# Minibinder mutations at the surface of EspC

The target is excreted virulence factor EspC (Type VII ESX diderm) from Actinoplanes.

Target sequence: MPDRGAELGVDLYWLSTVANDDLPSVANVFTDASTNLSSAGASVDALMRRPSAFGGGTSPIFEGWHGLHATTLRFLNDTVDSLEDTSRALNLAIDHYTDTDTEAKRAFDEKTAQLGAATPAPVK

Starting minibinder: MSSSSSPEEDEALRRLVLEMAARLFERFPAFQEEFERKVEEILAGPGSLEEKIEAISREIGKALRSAAAEELEKVLRRPRR

This is the structural model for those sequences.
């Protein structure tokens, strides 16, 4: 029969690897995409700010693209923020449960010692 | 209802969107190909420039949500216990 405290502690250990390795690794991919997209927008922004010899304004194409670019950047940055918020929330929950359940903390610490002592690099 | 976009507008939008996609999907080449196929479908179809921009925006969102889901599934599928 499963031991709820020990099973919780093992589950919290694996959740900590999600919070501290897996979620940041996905966030980094989206941060890289955001950086790449930002660099692509700089030259288009310069074109959109040029004065028009024909009475001002920018073409509907450039205005439409600027909207796509801004919306896409917002999506990417919001995704990164959500992943980081989730990681922080998970770590707070892990700390709470390991602080208040002695059996869970023992299993958590045992798993940490086992994989840290037996595994030379973080799991990804 | 607005008139259909011109071939010149379609080509200009295509070039700008494909440039953006190259930067956006650098690490997701399979999603880039599918997205670009959808863009060509949108541009070949009916609609105003505004309608095509909106459709492309929706396709970007779909592709990015799918890419995020795939990355999360990949990391969460690792063996445990």
């Amino acid at each position: 029969m499963p031991d709820r405290g020990a099973e919780l502690g093992v589950d919290l250990y694996w959740l900590s690897t999600v919070a501290n390795d897996d979620l940041p690794s996905v966030a980094n991919v989206f941060t890289d995409a955001s950086t790449n997209l930002s660099s692509a927008g700089a030259s288009v922004d310069a074109l959109m700010r040029r004065p028009s010899a024909f009475g001002g304004g920018t073409s509907p194409i450039f205005e439409g693209w600027h909207g796509l670019h801004a919306t896409t950047l917002r999506f990417l940055n919001d995704t990164v923020d959500s992943l980081e918020d989730t990681s922080r929330a998970l770590n707070l929950a892990i700390d709470h449960y390991t602080d208040t359940d002695t059996e869970a903390k023992r299993a958590f610490d045992e798993k940490t010692a086992q994989l840290g002592a037996a595994t030379p690099a973080p799991v990804k | 209802m607005s008139s259909s976009s011109s071939p010149e507008e379609d080509e200009a939008l295509r070039r700008l969107v494909l440039e953006m996609a190259a930067r956006l999907f650098e690490r997701f080449p399979a999603f880039q190909e599918e997205f670009e196929r959808k863009v060509e479908e949108i541009l070949a179809g009916p609609g105003s420039l505004e309608e095509k921009i909106e459709a492309i925006s929706r396709e970007i969102g779909k592709a990015l949500r799918s890419a995020a889901a795939e990355e999360l599934e990949k990391v969460l599928r690792r063996p445990r216990r």

All structures and outcomes here are computed predictions, not measurements.

## Candidate 1

Mutating binder Glu9 to Leu, Ser57 to Tyr and Leu64 to Ile is predicted to weaken binding sharply. In the parent sequence, Glu9 rests on target Ile61, Ser57 grazes target Leu68 and Thr71, and Leu64 lies against target Phe75 and Leu76. Isoleucine branches closer to the backbone and may fit that patch poorly, but no reliable complex emerges to show this.

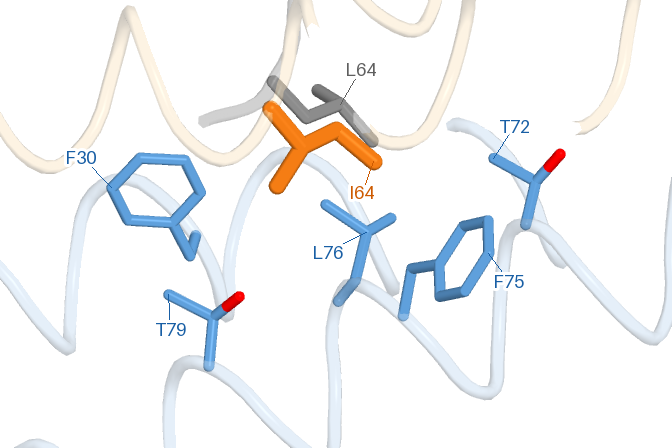
Leu64 to Ile near target Phe75 and Leu76, with the old side chain gray, the new one orange and target residues blue. These views use one predicted model apiece and draw its polar contacts as dashes; some don't hold up in repeat predictions, and the text doesn't count them.

## Candidate 2

Arg23 to Tyr with Ile53 to Leu leaves predicted binding essentially unchanged. Tyr23 covers target Asn36 and Ala40 as arginine does, suggesting that the charge is dispensable. Leu53 keeps the contact with target Gly64 but not target Leu68. The parent sequence stays.

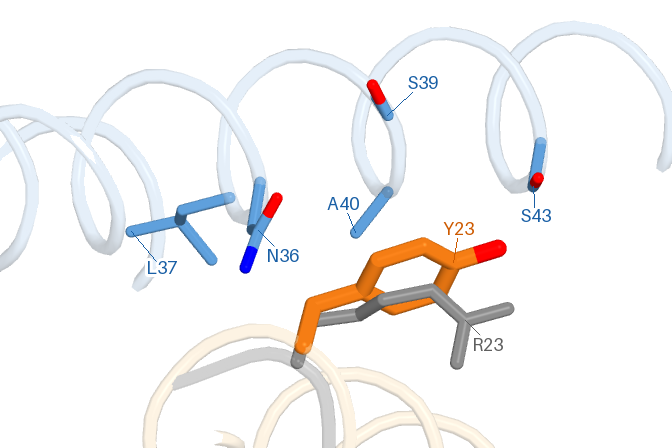
Arg23 to Tyr beside target Asn36 and Ala40.

## Candidate 3

Leu16 to Ala, Arg23 to Trp and Leu64 to Phe together rank far lower, with no dependable placement of the binder. Alanine removes most of a side chain that leans on target Trp65, while the aromatics add bulk near target Asn36 and Phe75. Lost packing and crowding are both plausible causes.

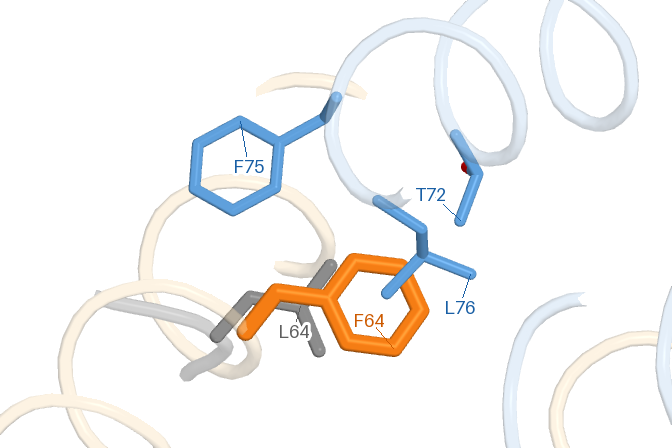
Leu64 to Phe, overlaid on the parent pose, near target Thr72, Phe75 and Leu76.

## Candidate 4

Pairing Arg23 to Tyr with Val75 to Ala is predicted to diminish binding. Tyr23 again preserves its contacts, whereas Ala75 reaches target Asp22 but no longer Val26. I suspect that lost hydrophobic contact, since the tyrosine appears tolerated in candidate 2.

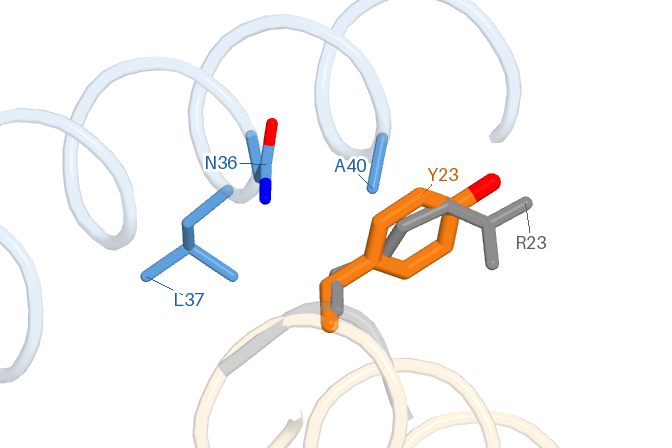
Arg23 to Tyr with target Asn36, Leu37 and Ala40.

## Candidate 5

With Ser2 to Asn, Ile53 to Leu and Gly61 to Lys, the binder is predicted to bind more tightly, and this becomes the parent sequence. Residue 2 has no lasting target contact either way, and Leu53 again sits against target Gly64. Lys61 brushes target Thr71 as well as the Phe75 that glycine grazes. Such light contacts explain little, although replacing glycine may steady the binder's third helix.

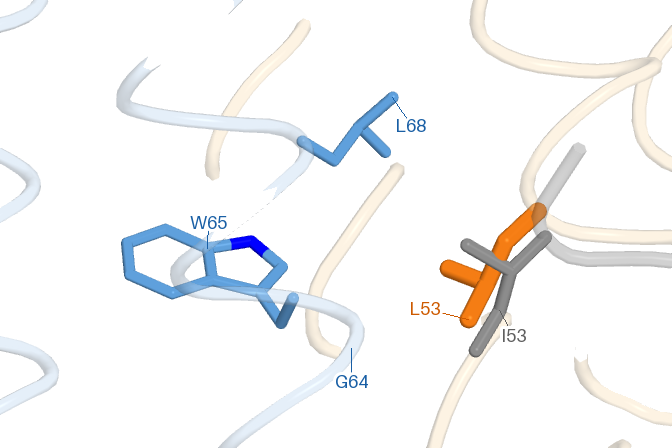
Ile53 to Leu beside target Gly64, Trp65 and Leu68.

## Candidate 6

The combination of Glu71 to Phe, Val75 to Ala and Arg80 to Pro is computed to be unfavorable, and the binder docks differently. Residues 71 and 75 both leave target Val26: Phe71 meets target Leu15, while Ala75 only skims Leu8, Asp11 and Leu15. Pro80 loses arginine's contact with target Trp14. The new contacts apparently fail to compensate.

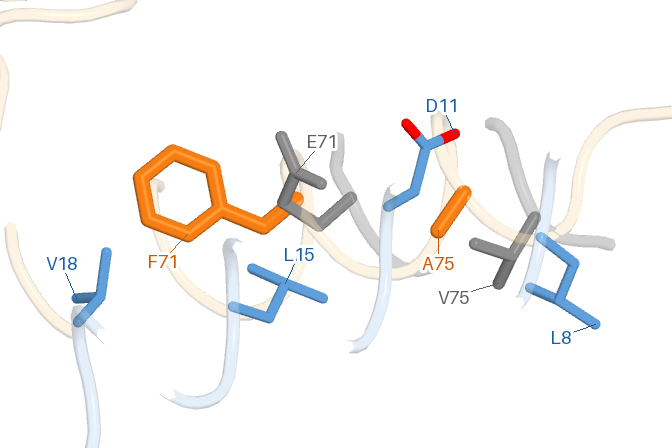
Val75 to Ala and Glu71 to Phe near target Leu8, Asp11 and Leu15, with the parent overlaid on the new pose.

## Candidate 7

Ile56 to Gln, Ile60 to Val and Leu64 to Gly are predicted to diminish binding severely, and the docking becomes uncertain. The original residues form a hydrophobic stripe on the third helix, facing target Leu68, Thr72, Phe75 and Leu76. Making it smaller and more polar probably removes much of the buried surface.

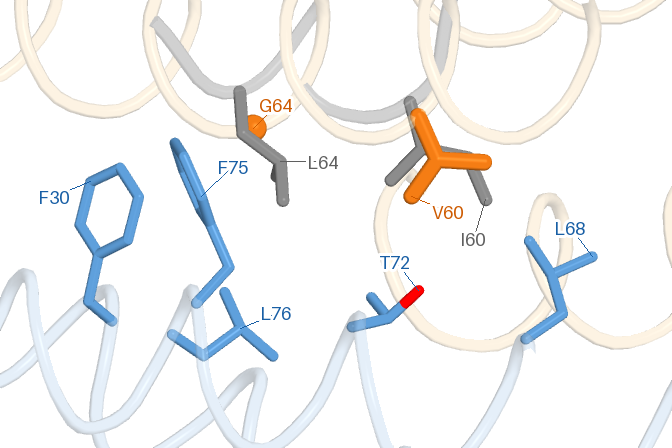
Ile60 to Val and Leu64 to Gly, overlaid on the parent pose, facing target Leu68, Thr72, Phe75 and Leu76.

## Candidate 8

Changing Leu53 to Val and Lys61 to Gly ranks lower. Val53 still meets target Gly64, but Gly61 gives up the light contacts with target Thr71 and Phe75. This fits a useful role for lysine, although the shorter valine could share the blame.

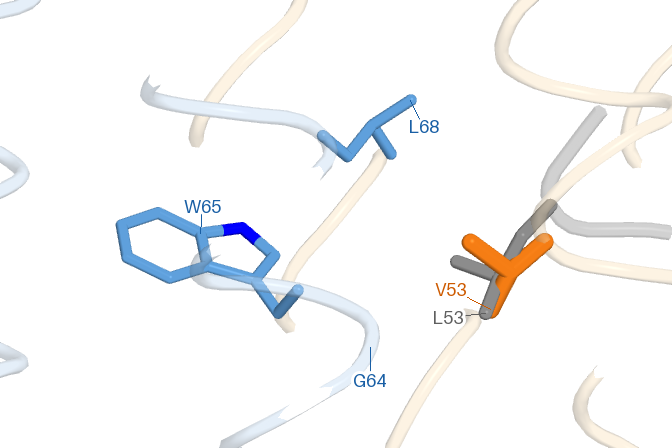
Leu53 to Val near target Gly64, Trp65 and Leu68.

## Candidate 9

A binder carrying Met20 to Tyr, Leu49 to Met and Leu64 to Glu is predicted to bind far more weakly. Tyr20 retains target Leu37 and Trp65, trades Leu68 for His69 and Thr72, and hydrogen-bonds to His69. Met49 keeps target Ile61 but loses Pro60. Glu64 exchanges target Phe75 for Phe30 and hydrogen-bonds to Thr79.

Elsewhere, binder Ala12 leaves target Ile61, binder Arg65 leaves target Phe75, and binder Leu16 loses its backbone hydrogen bond to target Trp65. The new hydrogen bonds probably cannot repay these losses and the cost of placing a carboxylate among nonpolar residues.

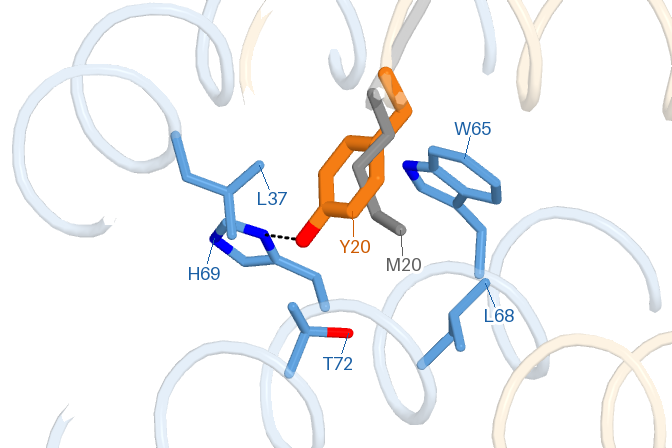
Met20 to Tyr among target Leu37, Trp65, Leu68, His69 and Thr72.

## Candidate 10

Leu24 to Gln plus Val75 to Ile is predicted to weaken binding. Leu24 nestles against target Thr72 and Leu76, whereas polar glutamine only skims Ala33, Leu37 and Thr72. Ile75 keeps target Asp22 but swaps Val26 for Val18, which binder Leu76 no longer touches. Binder Leu53 gains target Leu68, apparently too little to offset the losses.

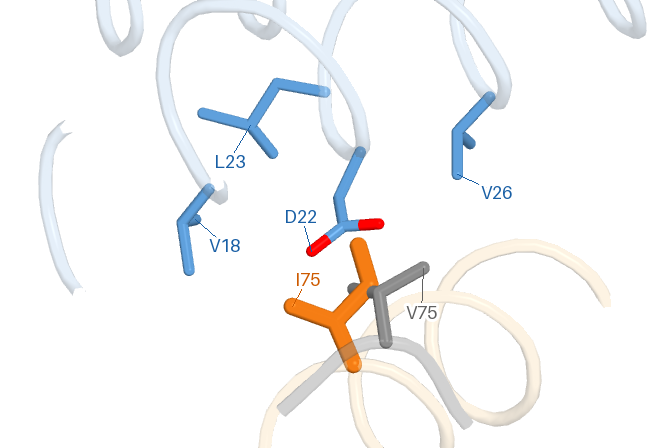
Val75 to Ile near target Val18, Asp22 and Val26, with the parent overlaid on the candidate's pose.

## Candidate 11

Leu64 to Met, Arg65 to Ile and Leu76 to Asp prove strongly unfavorable in the calculation, and the pose changes. Met64 moves from target Phe75 and Leu76 to Thr86. Ile65 loses target Phe75 with no steady replacement, and Asp76 abandons target Val18, merely brushing Arg4 and Tyr97. Losing these nonpolar contacts together may be what dislodges the helix.

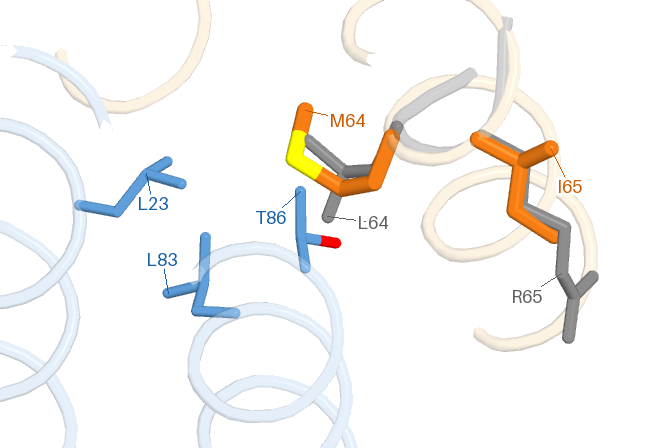
Leu64 to Met and Arg65 to Ile with target Leu23, Leu83 and Thr86, the parent overlaid on the new pose.

## Candidate 12

The set Leu64 to Tyr, Leu72 to Glu and Arg81 to His ranks much lower and yields no trustworthy complex. Tyrosine may crowd target Phe75 and Leu76, while Glu72 puts charge where leucine grazes target Leu23 and Val26. Arg81 has only a glancing contact with target Leu115 to lose.

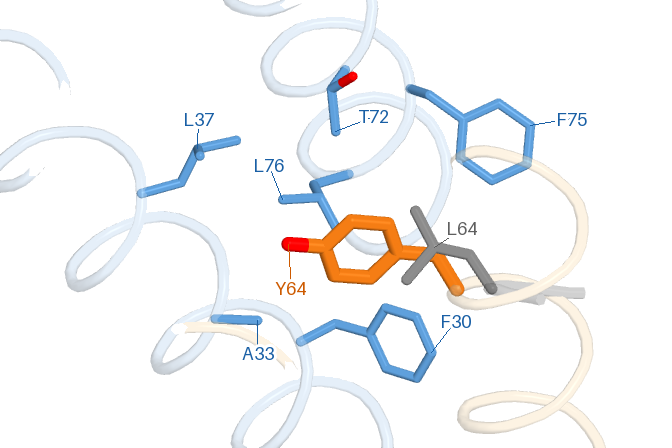
Leu64 to Tyr, overlaid on the parent pose, near target Phe30, Phe75 and Leu76.

## Candidate 13

Arg23 to Tyr with Ala68 to Leu is predicted to boost binding, and both enter the parent sequence. Tyr23 keeps target Asn36 and Ala40 and lies against Ser39, to which arginine hydrogen-bonds. Binder Leu68 retains alanine's contact with target Phe30 and extends to Thr79. Filling that space is the likelier benefit, since neither earlier Tyr23 candidate ranks higher, but neither mutation is tested alone.

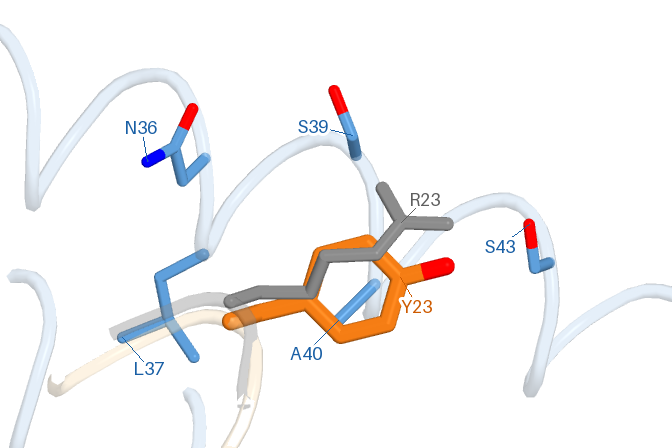
Arg23 to Tyr against target Asn36, Ser39 and Ala40.

## Candidate 14

Introducing Met20 to Val, Leu68 to Tyr and Arg78 to Lys is predicted to diminish binding, and the binder shifts. Residue 20 moves from target Leu37, Trp65 and His69 to Phe30 and Phe75. Tyr68 leaves target Phe30 and Thr79 for Val18, Leu23, Thr86 and Leu90. Residue 78 loses its hydrogen bond to target Thr17, and its salt bridge switches from Asp22 to Asp11. Valine may be too short, or tyrosine too large, for the original fit.

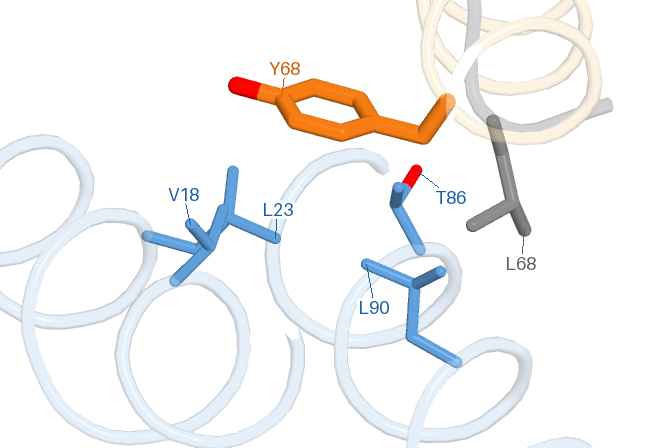
Leu68 to Tyr among target Val18, Leu23, Thr86 and Leu90, with the parent overlaid on the new pose.

## Candidate 15

Ala12 to Glu, Arg27 to Gln and Ser57 to Asp are predicted to strengthen binding, and all carry into the parent sequence. Glu12 stays against target Ile61. Gln27 replaces the salt bridge to target Asp32 with a hydrogen bond and loses Val29. Asp57 settles against target Leu68, which serine only grazes. Binder Leu13 now meets target Ile61, and binder Lys61 hydrogen-bonds to target Thr71, suggesting better overall seating that no single mutation can claim.

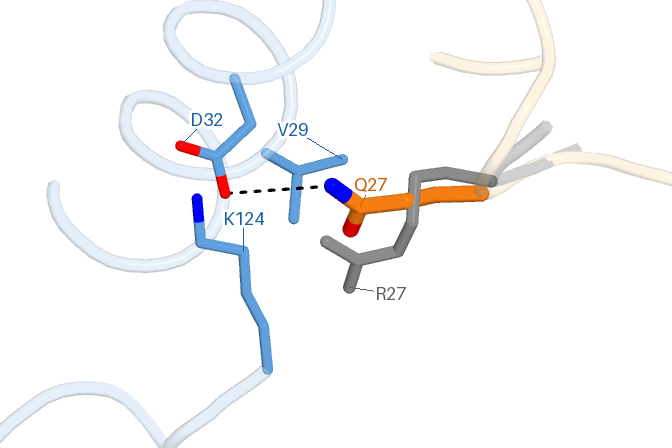
Arg27 to Gln beside target Val29 and Asp32.

## Candidate 16

Met20 to Lys, Tyr23 to Arg and Phe28 to Asp are computed to be highly unfavorable, leaving the binder's position unresolved. Arg23, near target Asn36 and Ala40, is tolerated in earlier parents. Suspicion therefore falls on the charges replacing Met20, against target Leu37, Trp65 and His69, and Phe28, against target Val29 and Phe30.

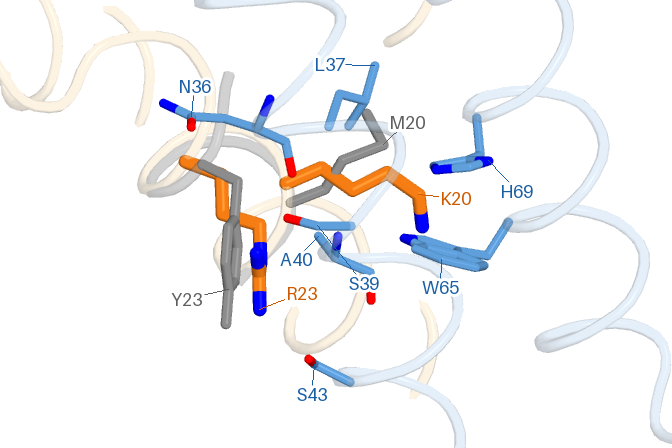
Met20 to Lys and Tyr23 to Arg, overlaid on the parent pose, near target Asn36, Leu37, Ala40 and Trp65.

## What the predictions favor

Candidate 15 is the best design overall, ranking far higher than the start, with a confidently modelled interface.

Final sequence: MNSSSSPEEDEELRRLVLEMAAYLFEQFPAFQEEFERKVEEILAGPGSLEEKLEAIDREIKKALRSALAEELEKVLRRPRR

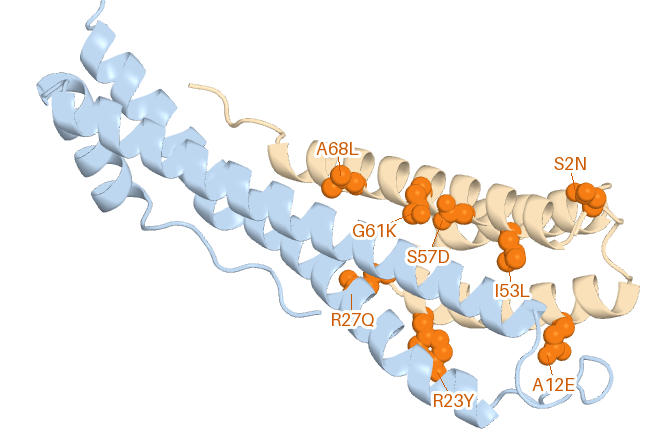
The final complex, with the target pale blue, the binder pale orange and side chains that differ from the start as orange spheres.

The predictions favor hydrophobic faces on the binder's first and third helices. On the first, Leu16 and Met20 cover target Trp65, Met20 and Leu24 cover target Leu37, and the following loop lays Phe28 against target Val29 and Phe30. On the third, Leu49 meets target Pro60 and Ile61, Leu53 and Ile56 meet target Leu68, and Ile60 meets target Thr72. Further along, binder Leu64 lies against target Phe75 and Leu76, binder Leu68 against target Phe30, Thr79 and Leu83, and binder Val75 and Leu76 against target Val26 and Val18 respectively.

Leucine looks the safest choice at binder position 64: every candidate replacing it ranks far lower, though always with other mutations. Position 23 accepts arginine or tyrosine. Polar side chains suit the margins, where binder Glu26, Gln27 and Lys61 hydrogen-bond to target Asn36, Asp32 and Thr71.

The models argue against charged or polar residues at binder positions 20, 24, 28, 56 and 64, large aromatics at 20, 64 and 68, glycine at 61, and shrinking Val75. Since these changes all come in groups, the combined pattern is firmer than any single-position rule.